# Designing a minibinder against THEM4

The target was acyl-coenzyme A thioesterase THEM4 from Galloanserae.

Target sequence: MREHYERLLRRTADGSWRRVPSYRNGLDHFPAAAKRGTGTRLFLRSTDTEGAGFEYVTFVHGAGNRALCLCQPGPYLEGHSGFMHGGAIATIIDTTLGTCALEAAGSVMTAKLSIDFLAPVPLGSVVLVDGGVDRRDGRKIFLSCQVRGAAGDTLHAEATGEDGGAPGGRGHPHPRPRPLPTERPPPRVPVSG

Starting binder sequence: SYLALFFELSGMDPPKRLEINMKDVPKYILRVLQQSGDDSPETRQMMRDLRENIEWLEDYEAS

This is the structural model for those sequences.
């Protein structure tokens, strides 16, 4: 993870690429009564246990047309024995494409997602989600990505997505990103939101 | 997005190909919450957020 991270971080040196803060979402708020005893603790526990779920970092191109997400799946993301759950792969794909669309167009929501799973991802392996905007048609944003092994260049998955941009931008429930504590930006004037 | 929660609740592990119309995701989660009987403020807020997501995606489809 560290070697691949440092390689990507060097891309930011000329200002063409920048690191996007990693986000924590609201999965912690899902009610206990609705959480049934599934065999899998895919995401509801991974937000609280360091290294057990998603370890990821995202970089975007300055124009917002490309995004790179370096990801290392932890044990809580197990699907078939020793391999990353297909839903977890779908989640990191959607997160990466959504970040790319947000940077390109502002307020967006994923409308459609299609994924081909081509090779299983071993738990603890490092993968690179390489995504970008293919075209735009009005408020529609069409994206694609590939999930590849960071060391071995194995093609694990290919995906396409369609995101919707908001033409007027009215109080949409798309949450604003918040930086992790170790990645805090300088203090800024508060924005109500 | 609600995609991670969808997979956790459904137990789905797609084997080869996945195609999702994303309005179906918050609809499924909303149904699970409605059947749970939980009336907590956190659940009520999540149900409102899910309904807003569904409305947005339906308006997007109509445009």
């Amino acid at each position: 993870m560290r070697e691949h991270y440092e390689r990507l971080l060097r891309r930011t040196a000329d200002g063409s690429w920048r690191r996007v803060p990693s986000y924590r979402n609201g999965l912690d708020h899902f009610p206990a009564a609705a959480k049934r005893g599934t065999g899998t603790r895919l995401f509801l526990r991974s937000t609280d246990t360091e290294g057990a779920g998603f370890e990821y970092v995202t970089f975007v191109h300055g124009a917002g047309n490309r995004a790179l997400c370096l990801c290392q799946p932890g044990p809580y993301l197990e699907g078939h024995s020793g391999f990353m759950h297909g839903g977890a792969i779908a989640t990191i794909i959607d997160t990466t494409l959504g970040t790319c669309a947000l940077e390109a167009a502002g307020s967006v929501m994923t409308a459609k997602l299609s994924i081909d799973f081509l090779a299983p991802v071993p738990l603890g392996s490092v993968v690179l989600v390489d995504g970008g905007v293919d075209r735009r048609d009005g408020r529609k944003i069409f994206l694609s990505c590939q999930v590849r092994g960071a060391a071995g260049d194995t093609l694990h998955a290919e995906a396409t997505g369609e995101d919707g941009g908001a033409p007027g931008g009215r109080g949409h429930p798309h949450p604003r990103p918040r930086p992790l504590p170790t990645e805090r930006p300088p203090p800024r004037v508060p924005v109500s939101g | 997005s609600y995609l991670a929660l969808f997979f956790e609740l459904s137990g789905m592990d797609p084997p080869k190909r996945l195609e999702i119309n994303m309005k179906d995701v918050p609809k499924y989660i909303l149904r699970v919450l409605q059947q749970s009987g939980d009336d907590s403020p956190e659940t009520r807020q999540m149900m409102r957020d899910l309904r807003e997501n569904i409305e947005w995606l339906e308006d997007y489809e109509a445009s």

Nothing here was measured experimentally; all structures and binding effects are computational predictions.

## The binder's strand and the helices around it

Round 1 put valine in place of Ala4 and histidine in place of Arg17, and predicted affinity improved over the starting design. In the binder's first helix, Ala4 had touched target Phe43; the larger valine also reached Leu27 and Thr91. On the binder's strand, histidine traded arginine's salt bridge with target Asp116 for hydrogen bonds to Asp116 and the Ile115 backbone. Either change could have helped. Both were carried forward in the parent, the best design so far, on which the next round was built.

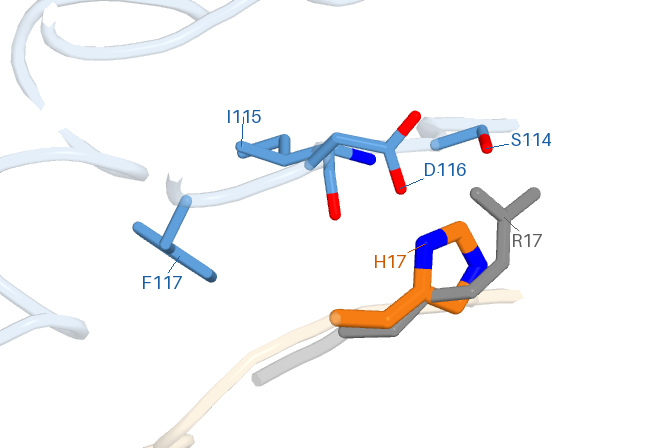
Histidine (orange) in place of Arg17 (gray), with target residues Ser114, Ile115, Asp116 and Phe117 in blue. Throughout, dashed lines are the polar contacts of just the one model drawn; the description keeps to bonds found in a majority of the models.

When the binder carried valine in place of both Ile20 and Asn21 and isoleucine in place of Leu57, in round 2, its computed affinity fell sharply. Strand position 20 kept its backbone hydrogen bond with target Leu113, and position 21 still only grazed Ala111. In the third helix, Ile57 held target Met109 but lost Ala111. These modest shifts did not explain so large a drop, and the parent stayed.

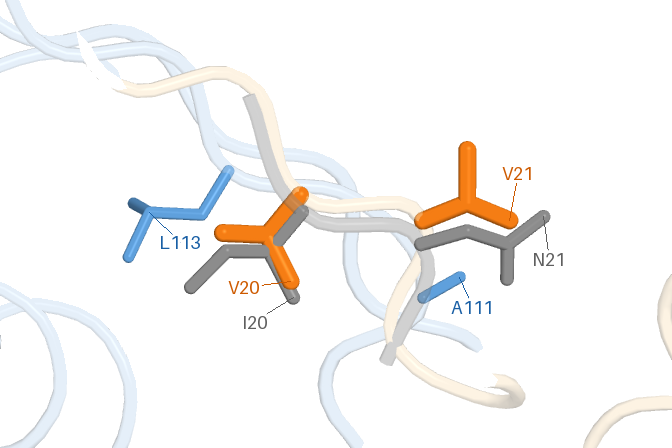
Valine in place of Ile20 and Asn21, with target Ala111 and Leu113.

The round 3 form, with glutamate in place of Lys16, arginine in place of Leu33 and proline in place of Asp59, was predicted to perform far worse than the parent. Loop position 16 kept its backbone bond with target Phe117, while position 33, in the second helix, lost its faint contact with Ala33 and Ala34. Pro59 gave up a salt bridge to target Arg139 and rested against Pro167. That loss, or local strain from proline, may have hurt, but neither was isolated.

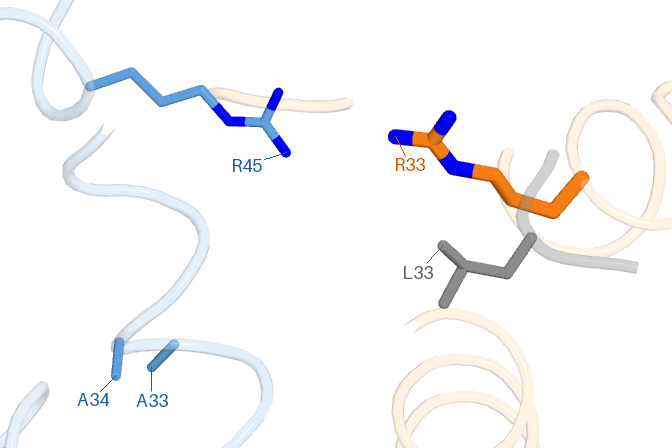
Arginine in place of Leu33, with target Ala33, Ala34 and Arg45.

In round 4, methionine in place of Pro14 and threonine in place of Glu19 appeared to compromise modelled binding. The loop proline had lain against target Gly86 and Phe117, and methionine added Ile89 and Pro120. Thr19 kept a hydrogen bond to target Ser114 but no longer packed against it, and binder Leu18 lost its packing with target Ile115. Perhaps the rigid proline had helped position the strand.

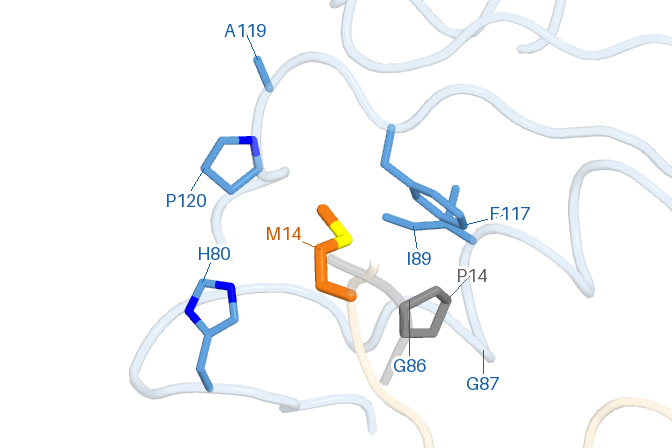
Methionine in place of Pro14, with target Gly86, Ile89, Phe117 and Pro120.

Round 5 brought arginine in place of Lys16 and lysine in place of Leu33. Relative to the parent, predicted affinity was neither raised nor lowered. Position 16 still bonded to target Phe117 through its backbone, and Lys33, like leucine, only skimmed the target around Ala33 and Ala34. A positive charge at 33 therefore seemed an unlikely sole cause of the round 3 result. As with every tie, the changes were not kept.

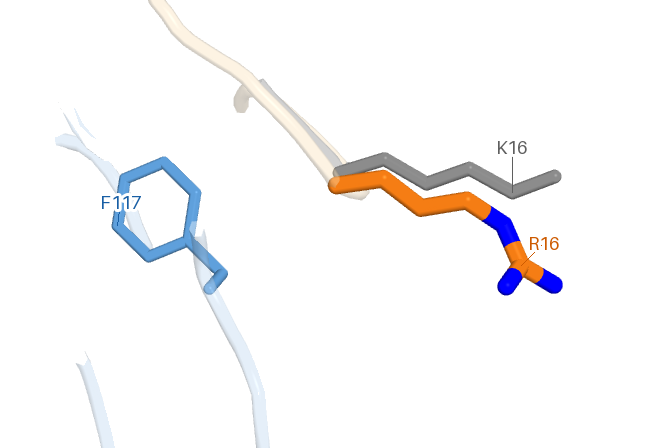
Arginine in place of Lys16, with target Phe117.

## The helices and the target surface around Phe30 and Phe43

Judged against the parent, round 6, with methionine in place of both Val4 and Asn21 and phenylalanine in place of Leu57, conferred no clear difference in predicted binding. Met4 kept target Phe43 and Thr91 while exchanging Leu27 for Asn25. Met21 reached target Lys112, and Phe57 added Thr110 to leucine's contacts. Touching more of the target brought no net computed benefit.

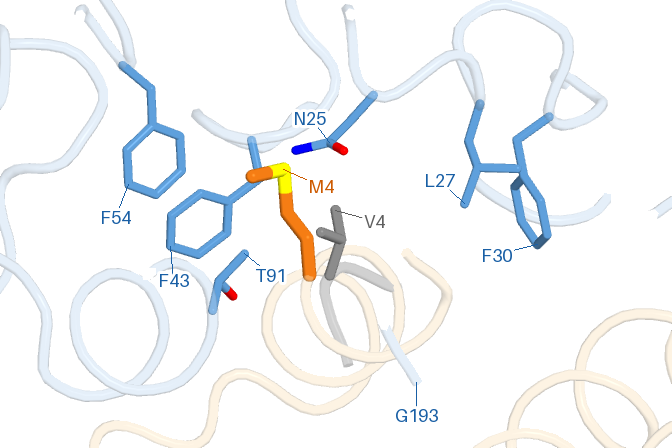
Methionine in place of Val4, with target Asn25, Leu27, Phe43 and Thr91.

Round 7 put isoleucine in place of Leu9 and leucine in place of Met12, and the parent's predicted affinity was retained. In the first helix, position 9 moved from target Thr38 to Ala34. In the following loop, position 12 lost its backbone hydrogen bond to target His85, which suggested that this bond was dispensable.

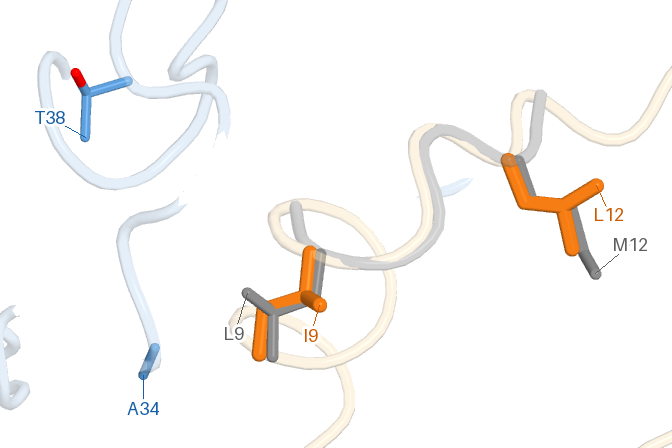
Isoleucine in place of Leu9 and leucine in place of Met12, with target Ala34 and Thr38.

When the binder carried glycine in place of Pro15, aspartate in place of Asn21 and histidine in place of Val32, in round 8, its computed affinity rose. Positions 15 and 21 remained on the fringe of the interface. Val32, in the second helix, had made no steady contact, whereas histidine lay against target Ala34 and hydrogen-bonded to the backbone of Ala33, Ala34 and Arg36. Its ring can donate and accept hydrogen bonds, which suits exposed backbone. This was the likeliest source of the gain, though it was not tested alone. All three changes entered the new parent.

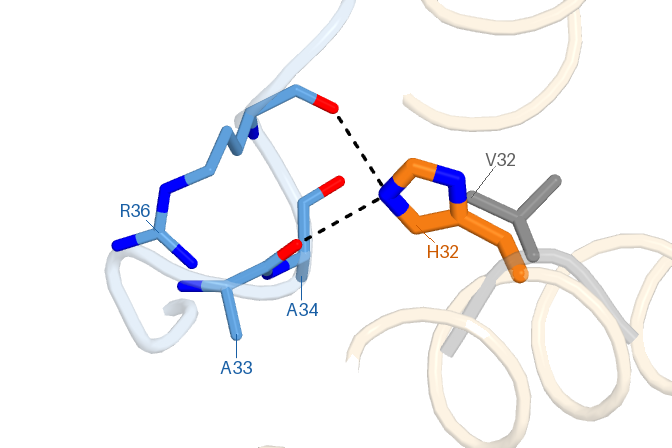
Histidine in place of Val32, with target Ala33, Ala34 and Arg36.

The round 9 form, with phenylalanine in place of Tyr2, alanine in place of Glu8 and tyrosine in place of Leu57, was predicted to perform on a par with the parent. Either ring at position 2 met target Phe30. Ala8 gave up glutamate's packing against target Thr38 and Leu42 and its bond to the Leu42 backbone. Tyr57 kept target Met109, lost Ala111 and bonded to the Thr110 backbone. Glu8 thus looked replaceable, unless another change had compensated.

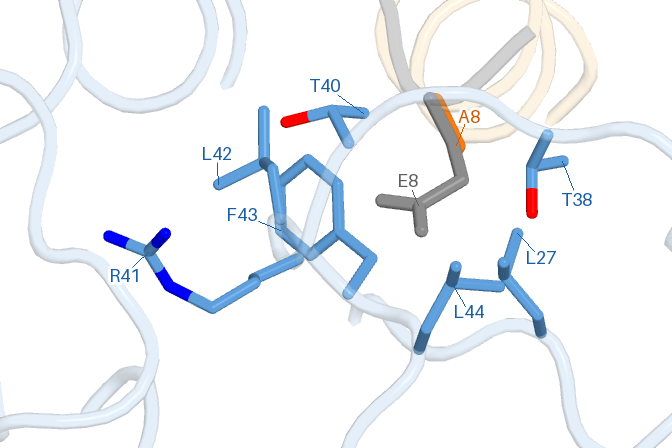
Alanine in place of Glu8, with target Leu27, Thr38, Thr40 and Leu42.

In round 10, methionine in place of Phe7 and alanine in place of Asp49 appeared to weaken modelled binding. Phe7, in the first helix, had covered target Gly87 and Ala90, but methionine reached only Gly87. Such small residues leave a shallow surface on a helix that a flat ring can cover well. Since position 49 made no steady contact in either form, losing the ring was the more plausible cause.

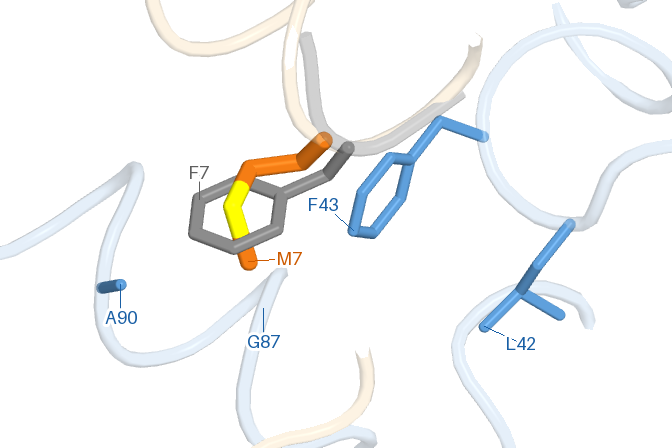
Methionine in place of Phe7, with target Leu42, Phe43, Gly87 and Ala90.

Round 11 brought phenylalanine in place of Met46 and aspartate in place of Asn53. Predicted affinity stayed about level with the parent's. Both third-helix positions kept their target partners: Phe30, Pro31 and Ala34 for position 46, and Met109 for 53. The nonpolar patch around Phe30 seemed to accept either a flexible chain or a ring. A new salt bridge from binder Asp38 to target Arg36 gave no evident advantage.

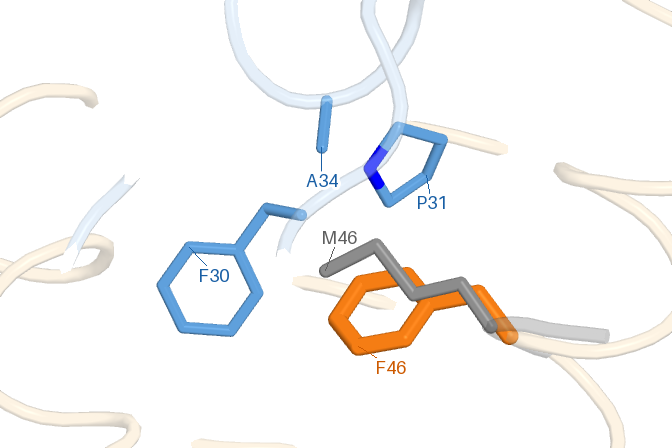
Phenylalanine in place of Met46, with target Phe30, Pro31 and Ala34.

Judged against the parent, phenylalanine in place of Tyr2 and proline in place of Asn53, in round 12, made little difference to predicted binding. Phe2 again met target Phe30, suggesting that tyrosine's hydroxyl was unnecessary. Pro53 stayed against target Met109. Although proline often disrupts helices, it appeared to be tolerated here.

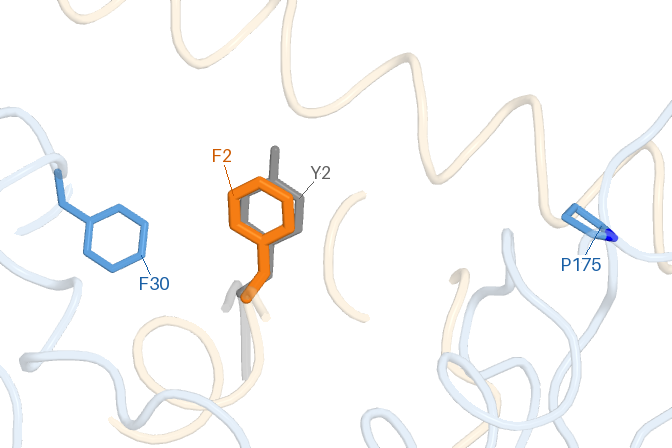
Phenylalanine in place of Tyr2, with target Phe30 and Pro175.

## The third helix against the target's sheet

Round 13 put alanine in place of both Leu9 and Glu19 and isoleucine in place of Tyr60, and predicted affinity diminished versus the parent. Tyr60 had nestled among target Ala111, Arg139, Lys140, Glu162 and Gly164, hydrogen-bonding to Glu162. Isoleucine, shorter and without a hydroxyl, kept only Lys140 and Gly164. Position 9 had little contact to lose, but Ala19 lost the bond to target Ser114, so the cost may have been shared.

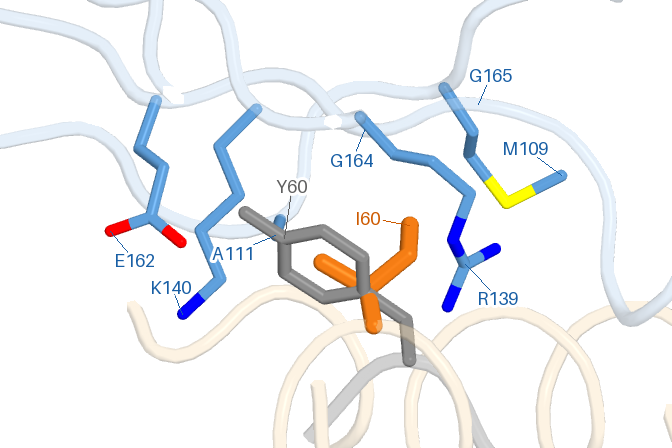
Isoleucine in place of Tyr60, with target Ala111, Arg139, Lys140, Glu162 and Gly164.

When the binder carried tyrosine in place of Asp13, methionine in place of Asn53 and threonine in place of Tyr60, in round 14, its computed affinity fell. In the loop, Tyr13 exchanged a bond to the target's Gly86 backbone for bonds to His80, while Met53 stayed on target Met109. Thr60 scarcely reached the target and lost the Glu162 bond. Two declines with different accompanying changes pointed to Tyr60 as important, without proving it.

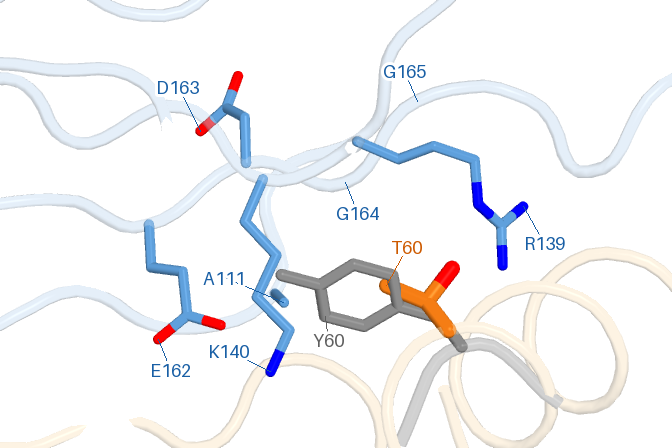
Threonine in place of Tyr60, with target Arg139, Lys140, Glu162 and Gly164.

## The paired strands and the flanking helices

The round 15 form, with isoleucine in place of Glu8 and glutamine in place of Leu18, was predicted to perform worse than the parent. Ile8 lost the bond to target Leu42 but added contact with Leu27 and Phe43. Gln18 preserved the backbone pairing with target Ile115 yet lost leucine's packing against Ile115 and Phe117. Because removing Glu8 had been tolerated earlier, a polar side chain on this hydrophobic patch was the likelier problem.

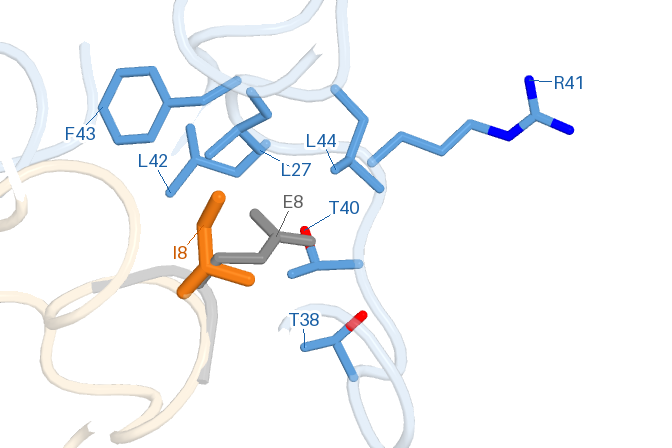
Isoleucine in place of Glu8, with target Leu27, Thr38, Leu42 and Phe43.

In round 16, phenylalanine in place of both Lys16 and Trp56 and proline in place of Asp21 appeared to compromise modelled binding. Phe16 kept the backbone bond with target Phe117, and Pro21 still only brushed Ala111. In the third helix, Phe56 retained target Met109, Gly164 and Gly165 and added Ala166. The contacts did not explain the decline; a smaller ring or a proline-distorted strand might have contributed.

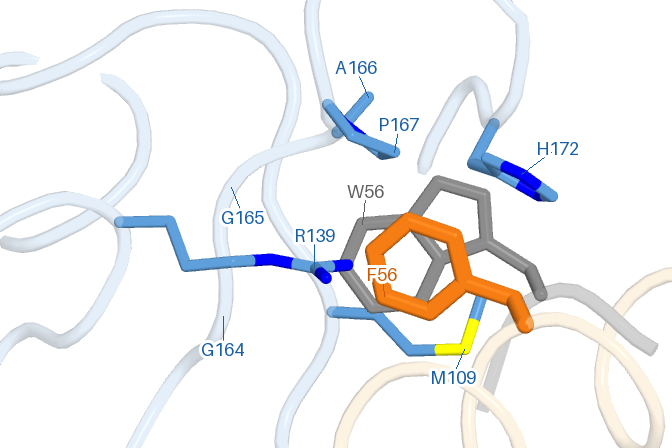
Phenylalanine in place of Trp56, with target Met109, Gly164, Gly165 and Ala166.

Round 17 brought leucine in place of both Glu8 and Lys16 and histidine in place of Leu18. Relative to the parent, predicted affinity was lowered. Leu8 shifted from target Thr38 and Leu42 to Leu27 and Phe43, and Leu16 kept its backbone bond. His18, like glutamine, lost the packing against target Ile115 and Phe117. Its neighbours His17 and Glu19 also lost bonds to target Ile115 and Ser114, respectively, supporting the inference that Leu18 helped seat the strand.

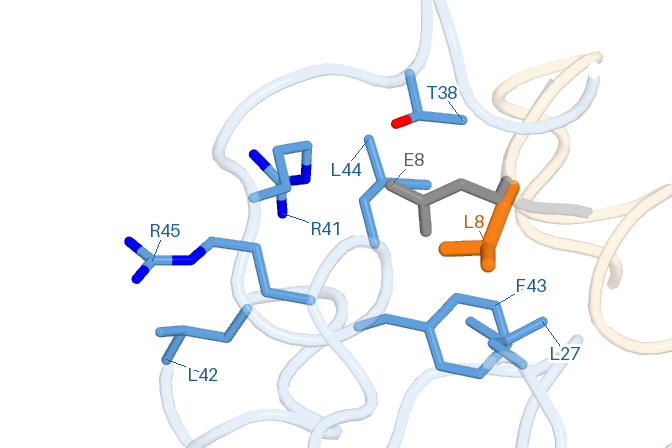
Leucine in place of Glu8, with target Leu27, Thr38, Leu42 and Phe43.

Judged against the parent, methionine in place of Leu3 and phenylalanine in place of Met12, in round 18, left predicted binding about the same. In the first helix, Met3 kept target Asp94 and added Ala90 and Leu113. Phe12 lost the backbone bond to target His85, as leucine had, again without an evident net cost.

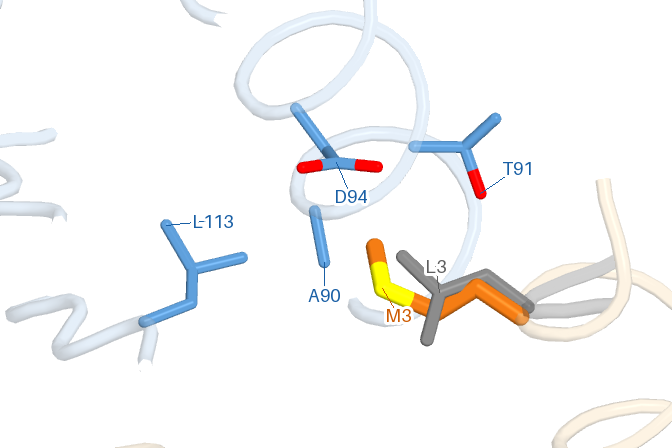
Methionine in place of Leu3, with target Ala90, Thr91, Asp94 and Leu113.

## The whole interface

The best design overall was the parent from round 8, predicted to bind far better than the start. It carried valine in place of Ala4, glycine in place of Pro15, histidine in place of both Arg17 and Val32, and aspartate in place of Asn21.

Final binder sequence: SYLVLFFELSGMDPGKHLEIDMKDVPKYILRHLQQSGDDSPETRQMMRDLRENIEWLEDYEAS

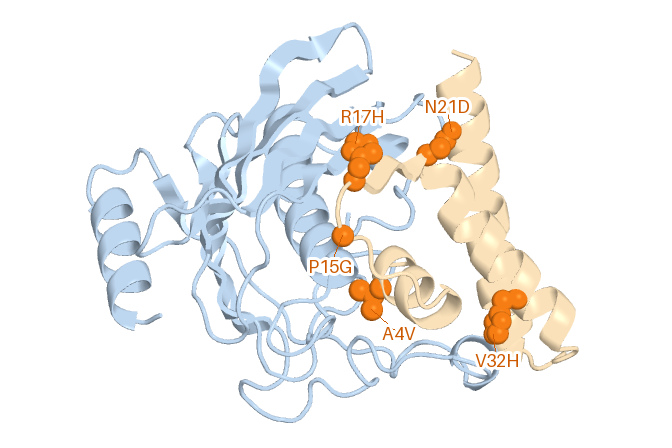
The final complex, with the target pale blue, the binder pale orange and side chains that differ from the start as orange spheres.

The predictions favored a binder that paired its backbone with the target strand from Ala111 to Phe117 and set a hydrophobic side chain, Leu18, against Ile115 and Phe117. They favored aromatic rings on the flanking helices: Phe7 over target Gly87 and Ala90, and Tyr60 within bonding reach of target Glu162. The predicted gains came with a nonpolar residue larger than alanine at binder position 4 and with histidines at 17 and 32 that bonded to the target's backbone. Because changes always came in groups, each of these assignments remained an inference.

Binder positions 2, 3, 12 and 46 accepted other hydrophobic residues, and 53 accepted aspartate or proline. The predictions argued against polar residues at 18 and against removing the rings at 7 or 60. More tentatively, they disfavored replacing Pro14, Glu19, Ile20 or Trp56, and placing proline at 21 or 59.